A nanobody against a DUF7716 domain-containing protein

A helical phenylalanine with mostly charged neighbours was the most distinctive residue of this site on the target, a DUF7716 domain-containing protein. All structures and binding changes here were computed, not measured.

Target sequence: MKTIKGFDGLLVIYKELEDAMGFFVDPDFKNEINCINDATYYLSETRDEDFDMEEMEDEYKTWLDYQTFRAIIDNKLEHHPNATRDELLEAVVYYLEEDDFLD

Starting nanobody: EVQLVESGGGLVQPGGSLTLSCAASGSTSRIHMMAWYRQAPGKKRELVAGIGIGGREDYMDSVKGRFTISRDNAKNSVYLQMNSLRAEDTAVYYCAAKQYLRPSKAKVYWGQGTLVTVSS

A model of the two together, with the target as the first chain:
Amino acid sequence: MKTIKGFDGLLVIYKELEDAMGFFVDPDFKNEINCINDATYYLSETRDEDFDMEEMEDEYKTWLDYQTFRAIIDNKLEHHPNATRDELLEAVVYYLEEDDFLD
Amino acid sequence: EVQLVESGGGLVQPGGSLTLSCAASGSTSRIHMMAWYRQAPGKKRELVAGIGIGGREDYMDSVKGRFTISRDNAKNSVYLQMNSLRAEDTAVYYCAAKQYLRPSKAKVYWGQGTLVTVSS
Repeated sequence: MKTIKGFDGLLVIYKELEDAMGFFVDPDFKNEINCINDATYYLSETRDEDFDMEEMEDEYKTWLDYQTFRAIIDNKLEHHPNATRDELLEAVVYYLEEDDFLD
Repeated sequence: EVQLVESGGGLVQPGGSLTLSCAASGSTSRIHMMAWYRQAPGKKRELVAGIGIGGREDYMDSVKGRFTISRDNAKNSVYLQMNSLRAEDTAVYYCAAKQYLRPSKAKVYWGQGTLVTVSS
């Protein structure tokens, strides 16, 4: 398991990890721009760890899987290579709300 | 909801082979990963093999080279080909699946298990 601070931390690692499975957040987390920006993220690194973290509902709330997060960022940068940090955050918020990519 | 149904368990001699199958039914979209776990009497449940939506496989060390996991996305099914079976492979084998219901909401499902007995 890795612990990552804030959206800036997510952007540092979003394409660097080969074995990463899924992101989890604290149970009081909400899918709102300020929470997403500032949250602590917990990343499962094995399939067994990911299944275990899903069962620990008192400690971990499911967020995005790693490959989905990477795909959101990659899609935005493919369409807008100069997208700012805030525009990448907007793409993540859009996906969480619309279940679709923001180009 | 998703239901998982295992089949293919049975009695086999050491060195033999079995194929386990697990079919997912119900609302089966976004099943991100599927896995086989096993539990022998008096032991903790352990991950045997898993496979992700992109086809990435993982195995516990003691089954590497003997077992092969595969997935048929069209049938929402996962298979475990078990070769060179040993007495220590005797266990109840469980299918597990993780489904994303929404981008940030997942649910884990377990089958009822299928017994594999490796004995002379």

Numbering runs sequentially along each chain, not by an antibody scheme. That phenylalanine, target Phe51, initially met binder Met33, Ala35, Ala96, Lys98 and Val108. Each variant was compared with its parent sequence, the best design up to then.

With aspartate in place of Ser104 in CDR3, the binder was predicted to hold the target far more tightly. Aspartate kept serine's hydrogen bond to target Asn31 and its packing against Trp63, and also reached Leu96. A slightly longer hydrogen-bond acceptor probably fitted better, and it was carried forward.

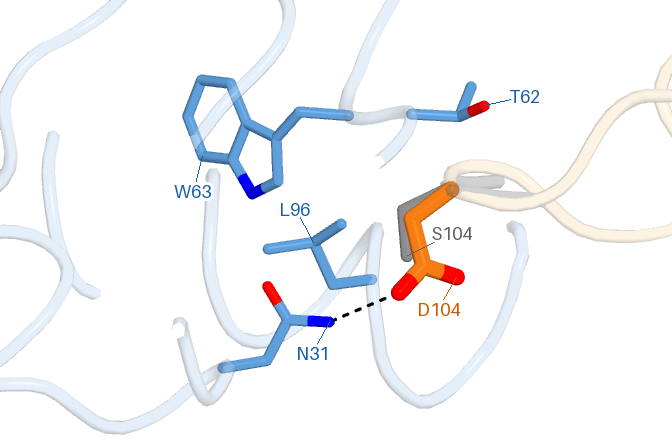
Aspartate (orange) in place of Ser104 (gray), with target Asn31, Thr62, Trp63 and Leu96 in blue. These views use one predicted model apiece and draw its polar contacts as dashes; some don't hold up in repeat predictions, and the text doesn't count them.

With asparagine in place of His32 in CDR1, predicted binding rose. Histidine only grazed target Asp65 in the parent sequence, whereas asparagine hydrogen-bonded to it, perhaps because the compact amide placed its donor better. This substitution was also kept.

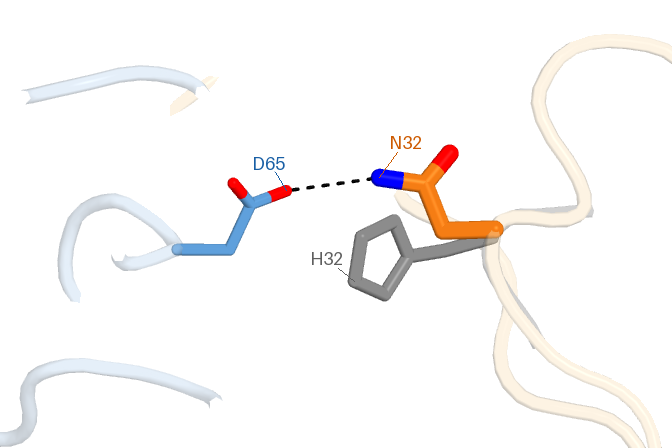
Asparagine in place of His32, with target Asp65.

Tryptophan in place of Pro103 in CDR3 seemed to hurt badly in the model. Proline had rested against target Tyr95 and Asp99, while the variant could not be placed reliably. The loop may have needed proline's small, rigid ring.

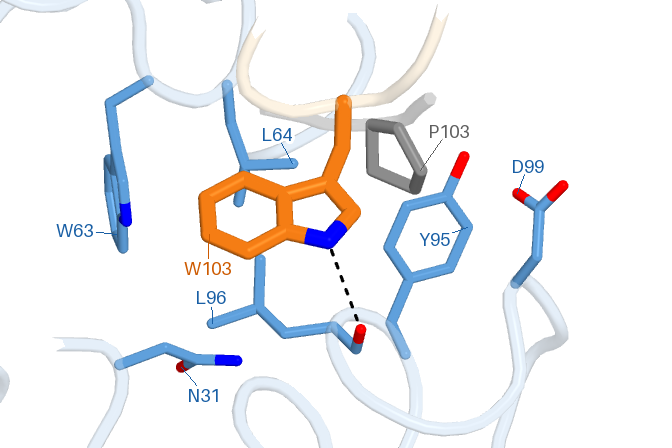
Tryptophan in place of Pro103, with target Tyr95, Leu96 and Asp99.

The computed effect of asparagine in place of Arg30 in CDR1 was about neutral. Arginine's salt bridge to target Asp99 disappeared and no lasting contact replaced it, suggesting that the bridge contributed little. Arginine stayed.

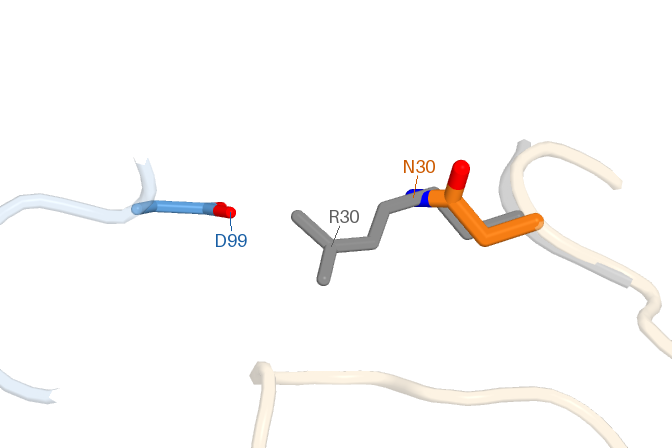
Asparagine in place of Arg30, with target Asp99.

The binder bearing leucine in place of Ala96 in CDR3 was predicted to stick far worse than the parent sequence. Alanine's methyl group had sat directly against target Phe51, probably leaving no room for a branched side chain. No dependable complex emerged for the variant.

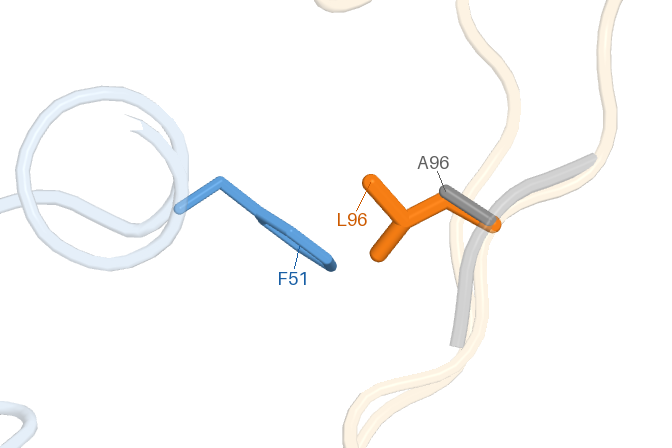
Leucine in place of Ala96, overlaid on the parent pose, with target Phe51.

After tyrosine went in place of Asp104, the modelled grip was far looser. Aspartate's contacts with target Asn31, Trp63 and Leu96 gave way to packing against Phe29, Lys30, Asn31 and Lys61, plus hydrogen bonds to the backbone of Asn31 and Thr62. Meanwhile, binder Met33 and Ala35 both lost target Phe51. Accommodating the ring apparently shifted the binder at the expense of its central packing.

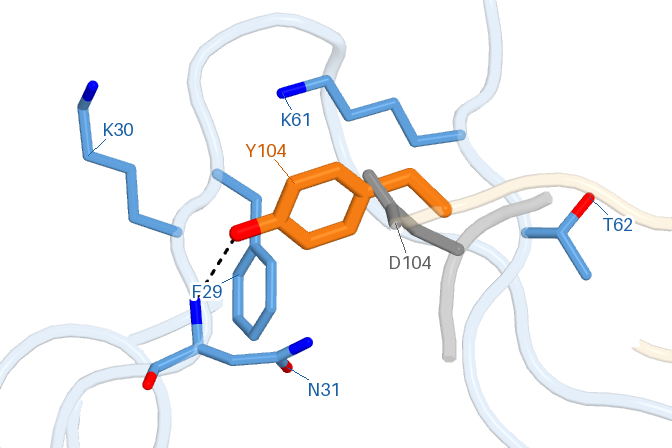
Tyrosine in place of Asp104, the parent overlaid on the new pose, with target Phe29, Lys30, Asn31, Lys61 and Thr62.

With phenylalanine in place of Tyr100 in CDR3, predicted binding fell sharply. Tyrosine had lain against target Asp65, and the variant had no trustworthy pose. The contacts did not explain so large a cost for removing a hydroxyl.

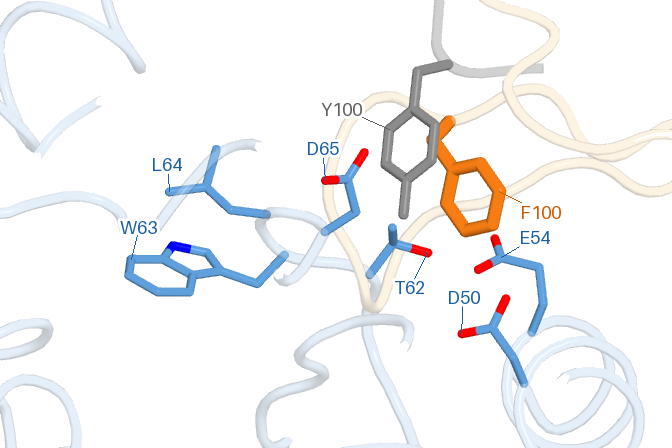
Phenylalanine in place of Tyr100, overlaid on the parent pose, with target Thr62, Leu64 and Asp65.

Lysine in place of Val108 in CDR3 appeared to do serious harm to computed binding. Valine had packed against target Phe51 and Glu54, and the variant's placement was uncertain. Despite the acidic neighbour, a positive charge evidently could not replace a compact hydrophobic group beside the ring.

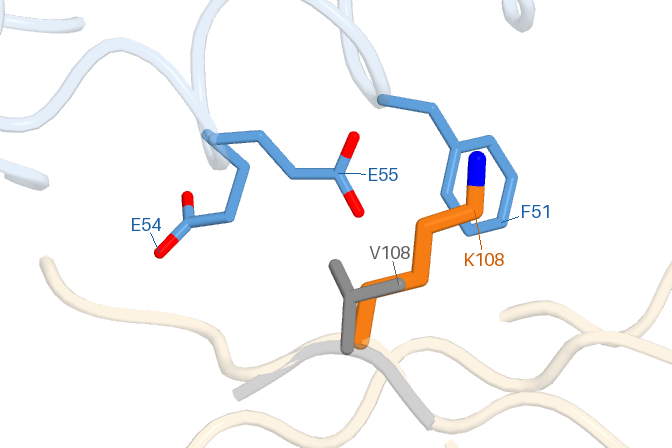
Lysine in place of Val108, overlaid on the parent pose, with target Phe51, Glu54 and Glu55.

The predicted effect of aspartate in place of Ala106 in CDR3 was strongly unfavorable. Alanine had just brushed target Glu54 and Thr62, and the variant yielded no convincing complex. Crowding was a plausible cause, possibly worsened by repulsion from the glutamate.

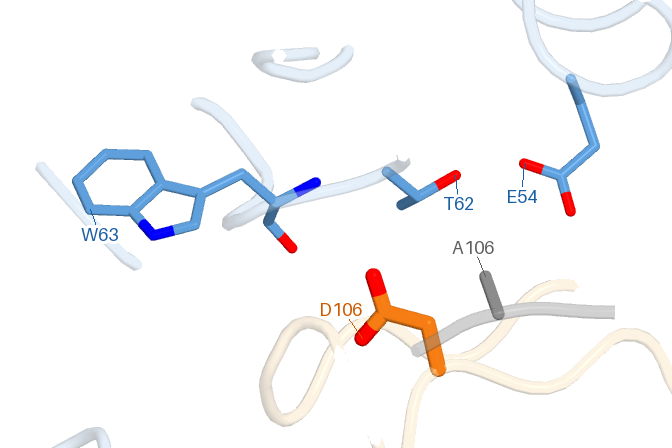
Aspartate in place of Ala106, with target Glu54, Thr62 and Trp63.

The binder carrying proline in place of Gly50 in CDR2 was expected to stick far worse. Proline packed against target Arg47, which glycine had scarcely reached, but binder Asp58 lost its packing there and binder Lys98 lost target Phe51. Filling this space may have displaced more useful neighbours.

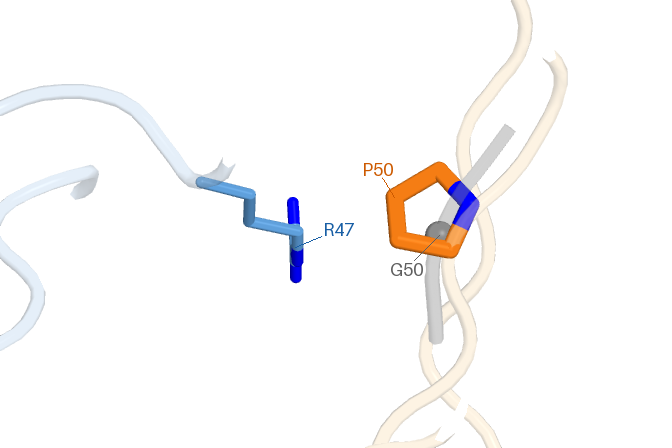
Proline in place of Gly50, with target Arg47.

After tyrosine was put in place of Arg56 in CDR2, the binder was predicted to hold on more loosely. Arginine, although close to the like-charged target Arg47, had formed a salt bridge with target Asp19 and a hydrogen bond to the Glu18 backbone. Tyrosine hydrogen-bonded to Asp19, touched target Met21 and made a backbone hydrogen bond with Arg47, which seemingly did not repay the lost ion pair.

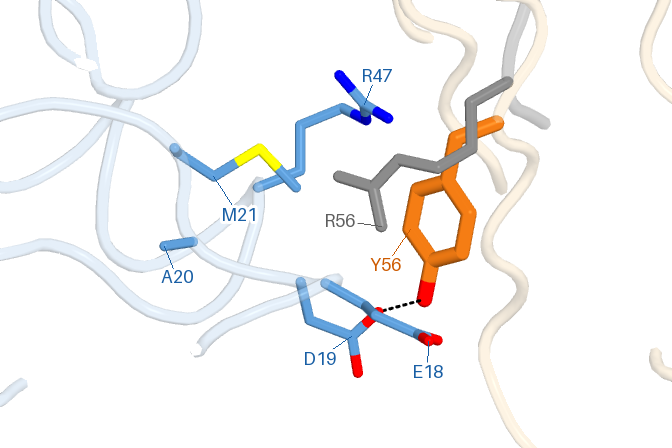
Tyrosine in place of Arg56, with target Glu18, Asp19, Met21 and Arg47.

With asparagine in place of Gly50, computed binding dropped steeply. Glycine had lain just within reach of target Arg47, and the variant found no reliable pose. As with proline, there was probably too little room for a side chain.

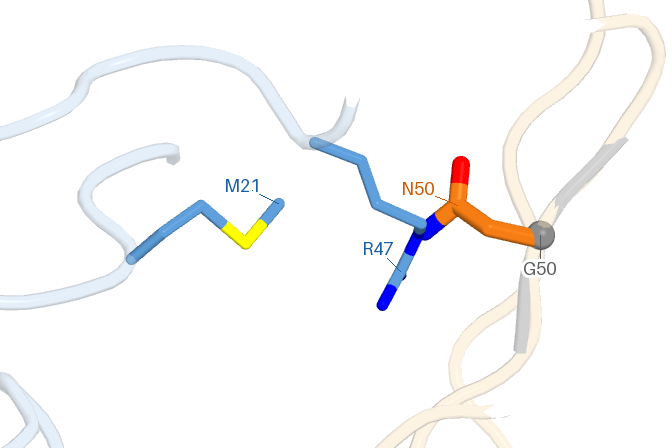
Asparagine in place of Gly50, overlaid on the parent pose, with target Met21 and Arg47.

Tyrosine in place of Met33 in CDR1 seemed very damaging to predicted binding. Both residues packed against target Arg47 and Phe51, but with tyrosine, binder Ala35 lost Phe51 and binder Asp58 lost its salt bridge to Arg47. Despite some new contacts elsewhere, the rigid ring probably fitted less well than flexible methionine.

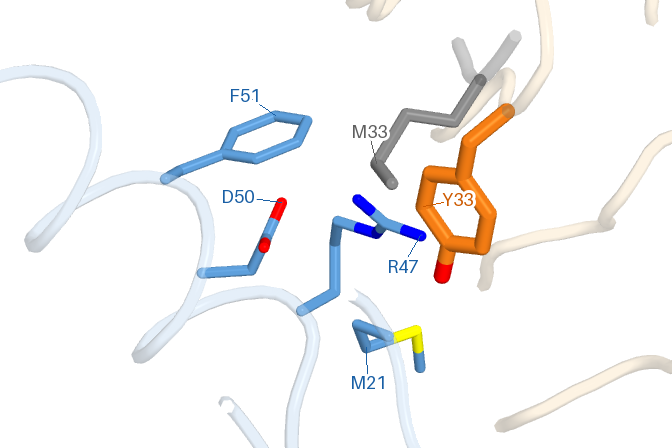
Tyrosine in place of Met33, with target Met21, Arg47, Asp50 and Phe51.

The modelled effect of aspartate in place of Arg56 was favorable. The position gave up target Glu18 and Asp19 but gained a salt bridge and a backbone hydrogen bond with target Arg47, while binder Trp110 picked up packing against target Glu55. Turning repulsion into attraction likely explained the gain, and aspartate joined the parent sequence.

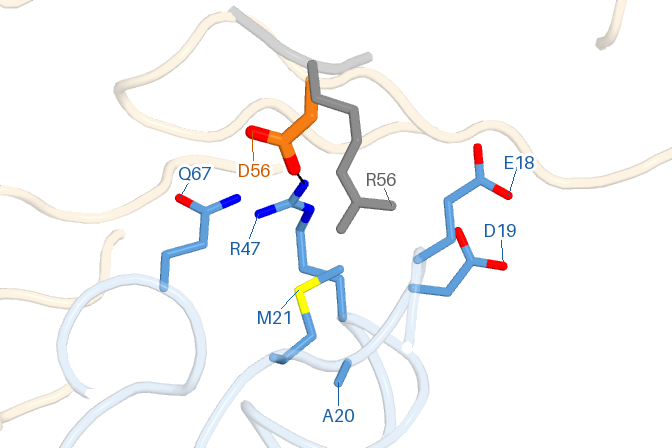
Aspartate in place of Arg56, with target Glu18, Asp19 and Arg47.

The binder bearing arginine in place of Pro103 stuck far worse in the prediction. Arginine kept proline's packing against target Tyr95, added a hydrogen bond to it and formed a salt bridge with target Asp99, while binder Arg30 lost its own. As with tryptophan, the loss of proline's hold on loop shape may have mattered most.

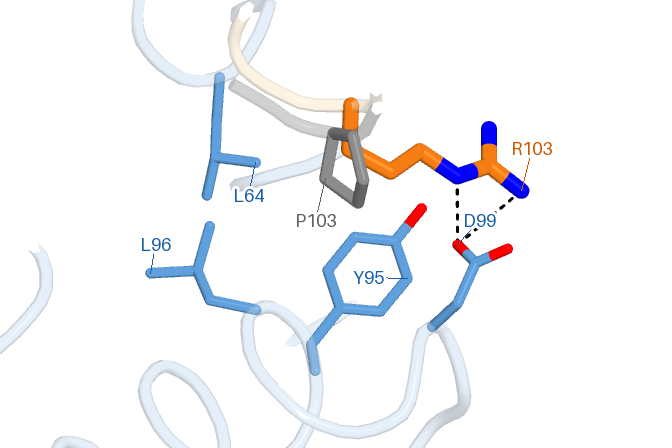
Arginine in place of Pro103, with target Tyr95, Leu96 and Asp99.

After leucine went in place of Ala106, the predicted hold was far weaker. Alanine's light contact with target Glu54 and Thr62 gave way to an unsettled pose. Since hydrophobic and acidic replacements both fared badly, size was the likelier shared problem.

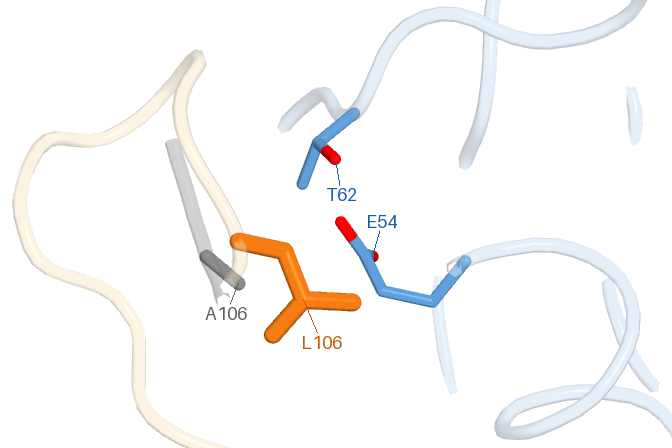
Leucine in place of Ala106, overlaid on the parent pose, with target Glu54 and Thr62.

With threonine in place of Ile51 in CDR2, computed binding stayed about level. A marginal contact with target Arg47 became a backbone hydrogen bond, but binder Asp56 lost its equivalent bond. The exchange apparently cancelled out, and isoleucine remained.

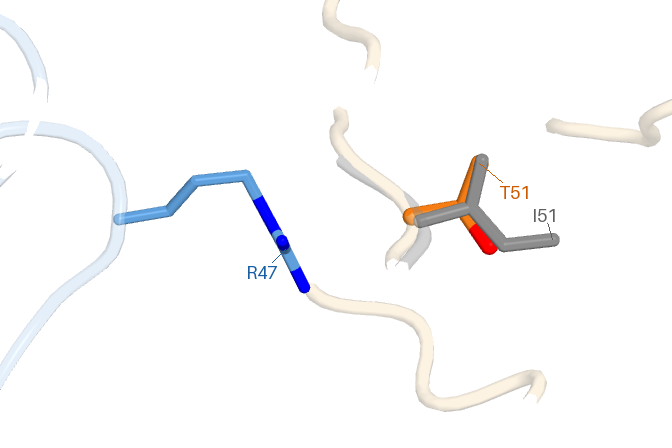
Threonine in place of Ile51, with target Arg47.

Phenylalanine in place of Tyr100, now in the parent sequence containing Asp56, seemed to do little to predicted binding. Either ring lay against target Asp65, and tyrosine was retained. The hydroxyl looked dispensable here, so the earlier loss may have reflected the different parent or uncertainty in the modelling.

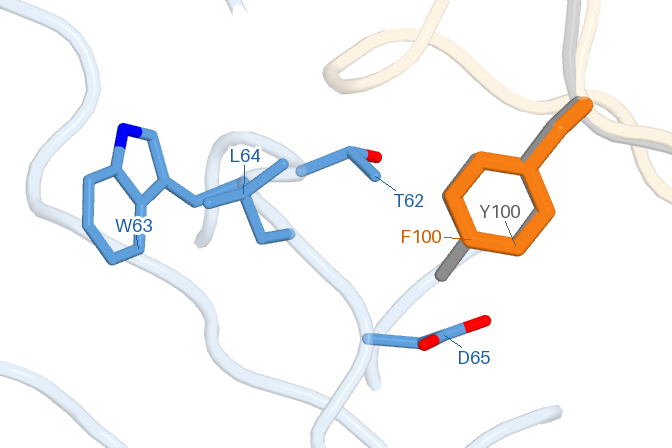
Phenylalanine in place of Tyr100, with target Thr62, Trp63, Leu64 and Asp65.

The best design combined Asn32, Asp56 and Asp104. Its interface was confidently modelled, and it was predicted to bind far better than the starting nanobody.

Final sequence: EVQLVESGGGLVQPGGSLTLSCAASGSTSRINMMAWYRQAPGKKRELVAGIGIGGDEDYMDSVKGRFTISRDNAKNSVYLQMNSLRAEDTAVYYCAAKQYLRPDKAKVYWGQGTLVTVSS

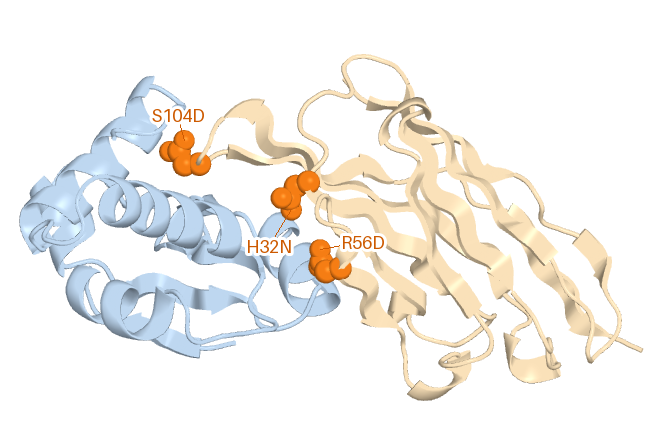
The final complex, with the target pale blue, the binder pale orange and the substituted side chains as orange spheres.

Overall, the predictions favored a close, mostly hydrophobic fit around target Phe51, with flexible methionine at binder position 33, alanine at 35 and 96, and valine at 108. Complementary charges surrounded that core. Binder Asp56 and Asp58 paired with target Arg47, while binder Lys98 and Arg45, neither of them varied, met target Asp50, Glu54 and Glu55.

They also favored proline at binder position 103, aspartate at 104 facing target Asn31, and asparagine at 32, although its hydrogen bond to target Asp65 was not evident in the final model. Tyrosine was the safer ring at 100. The changes to avoid were larger side chains at binder positions 50, 96 and 106, tyrosine at 33 or 104, lysine at 108, and new contacts bought at the cost of the packing around target Phe51 and Arg47.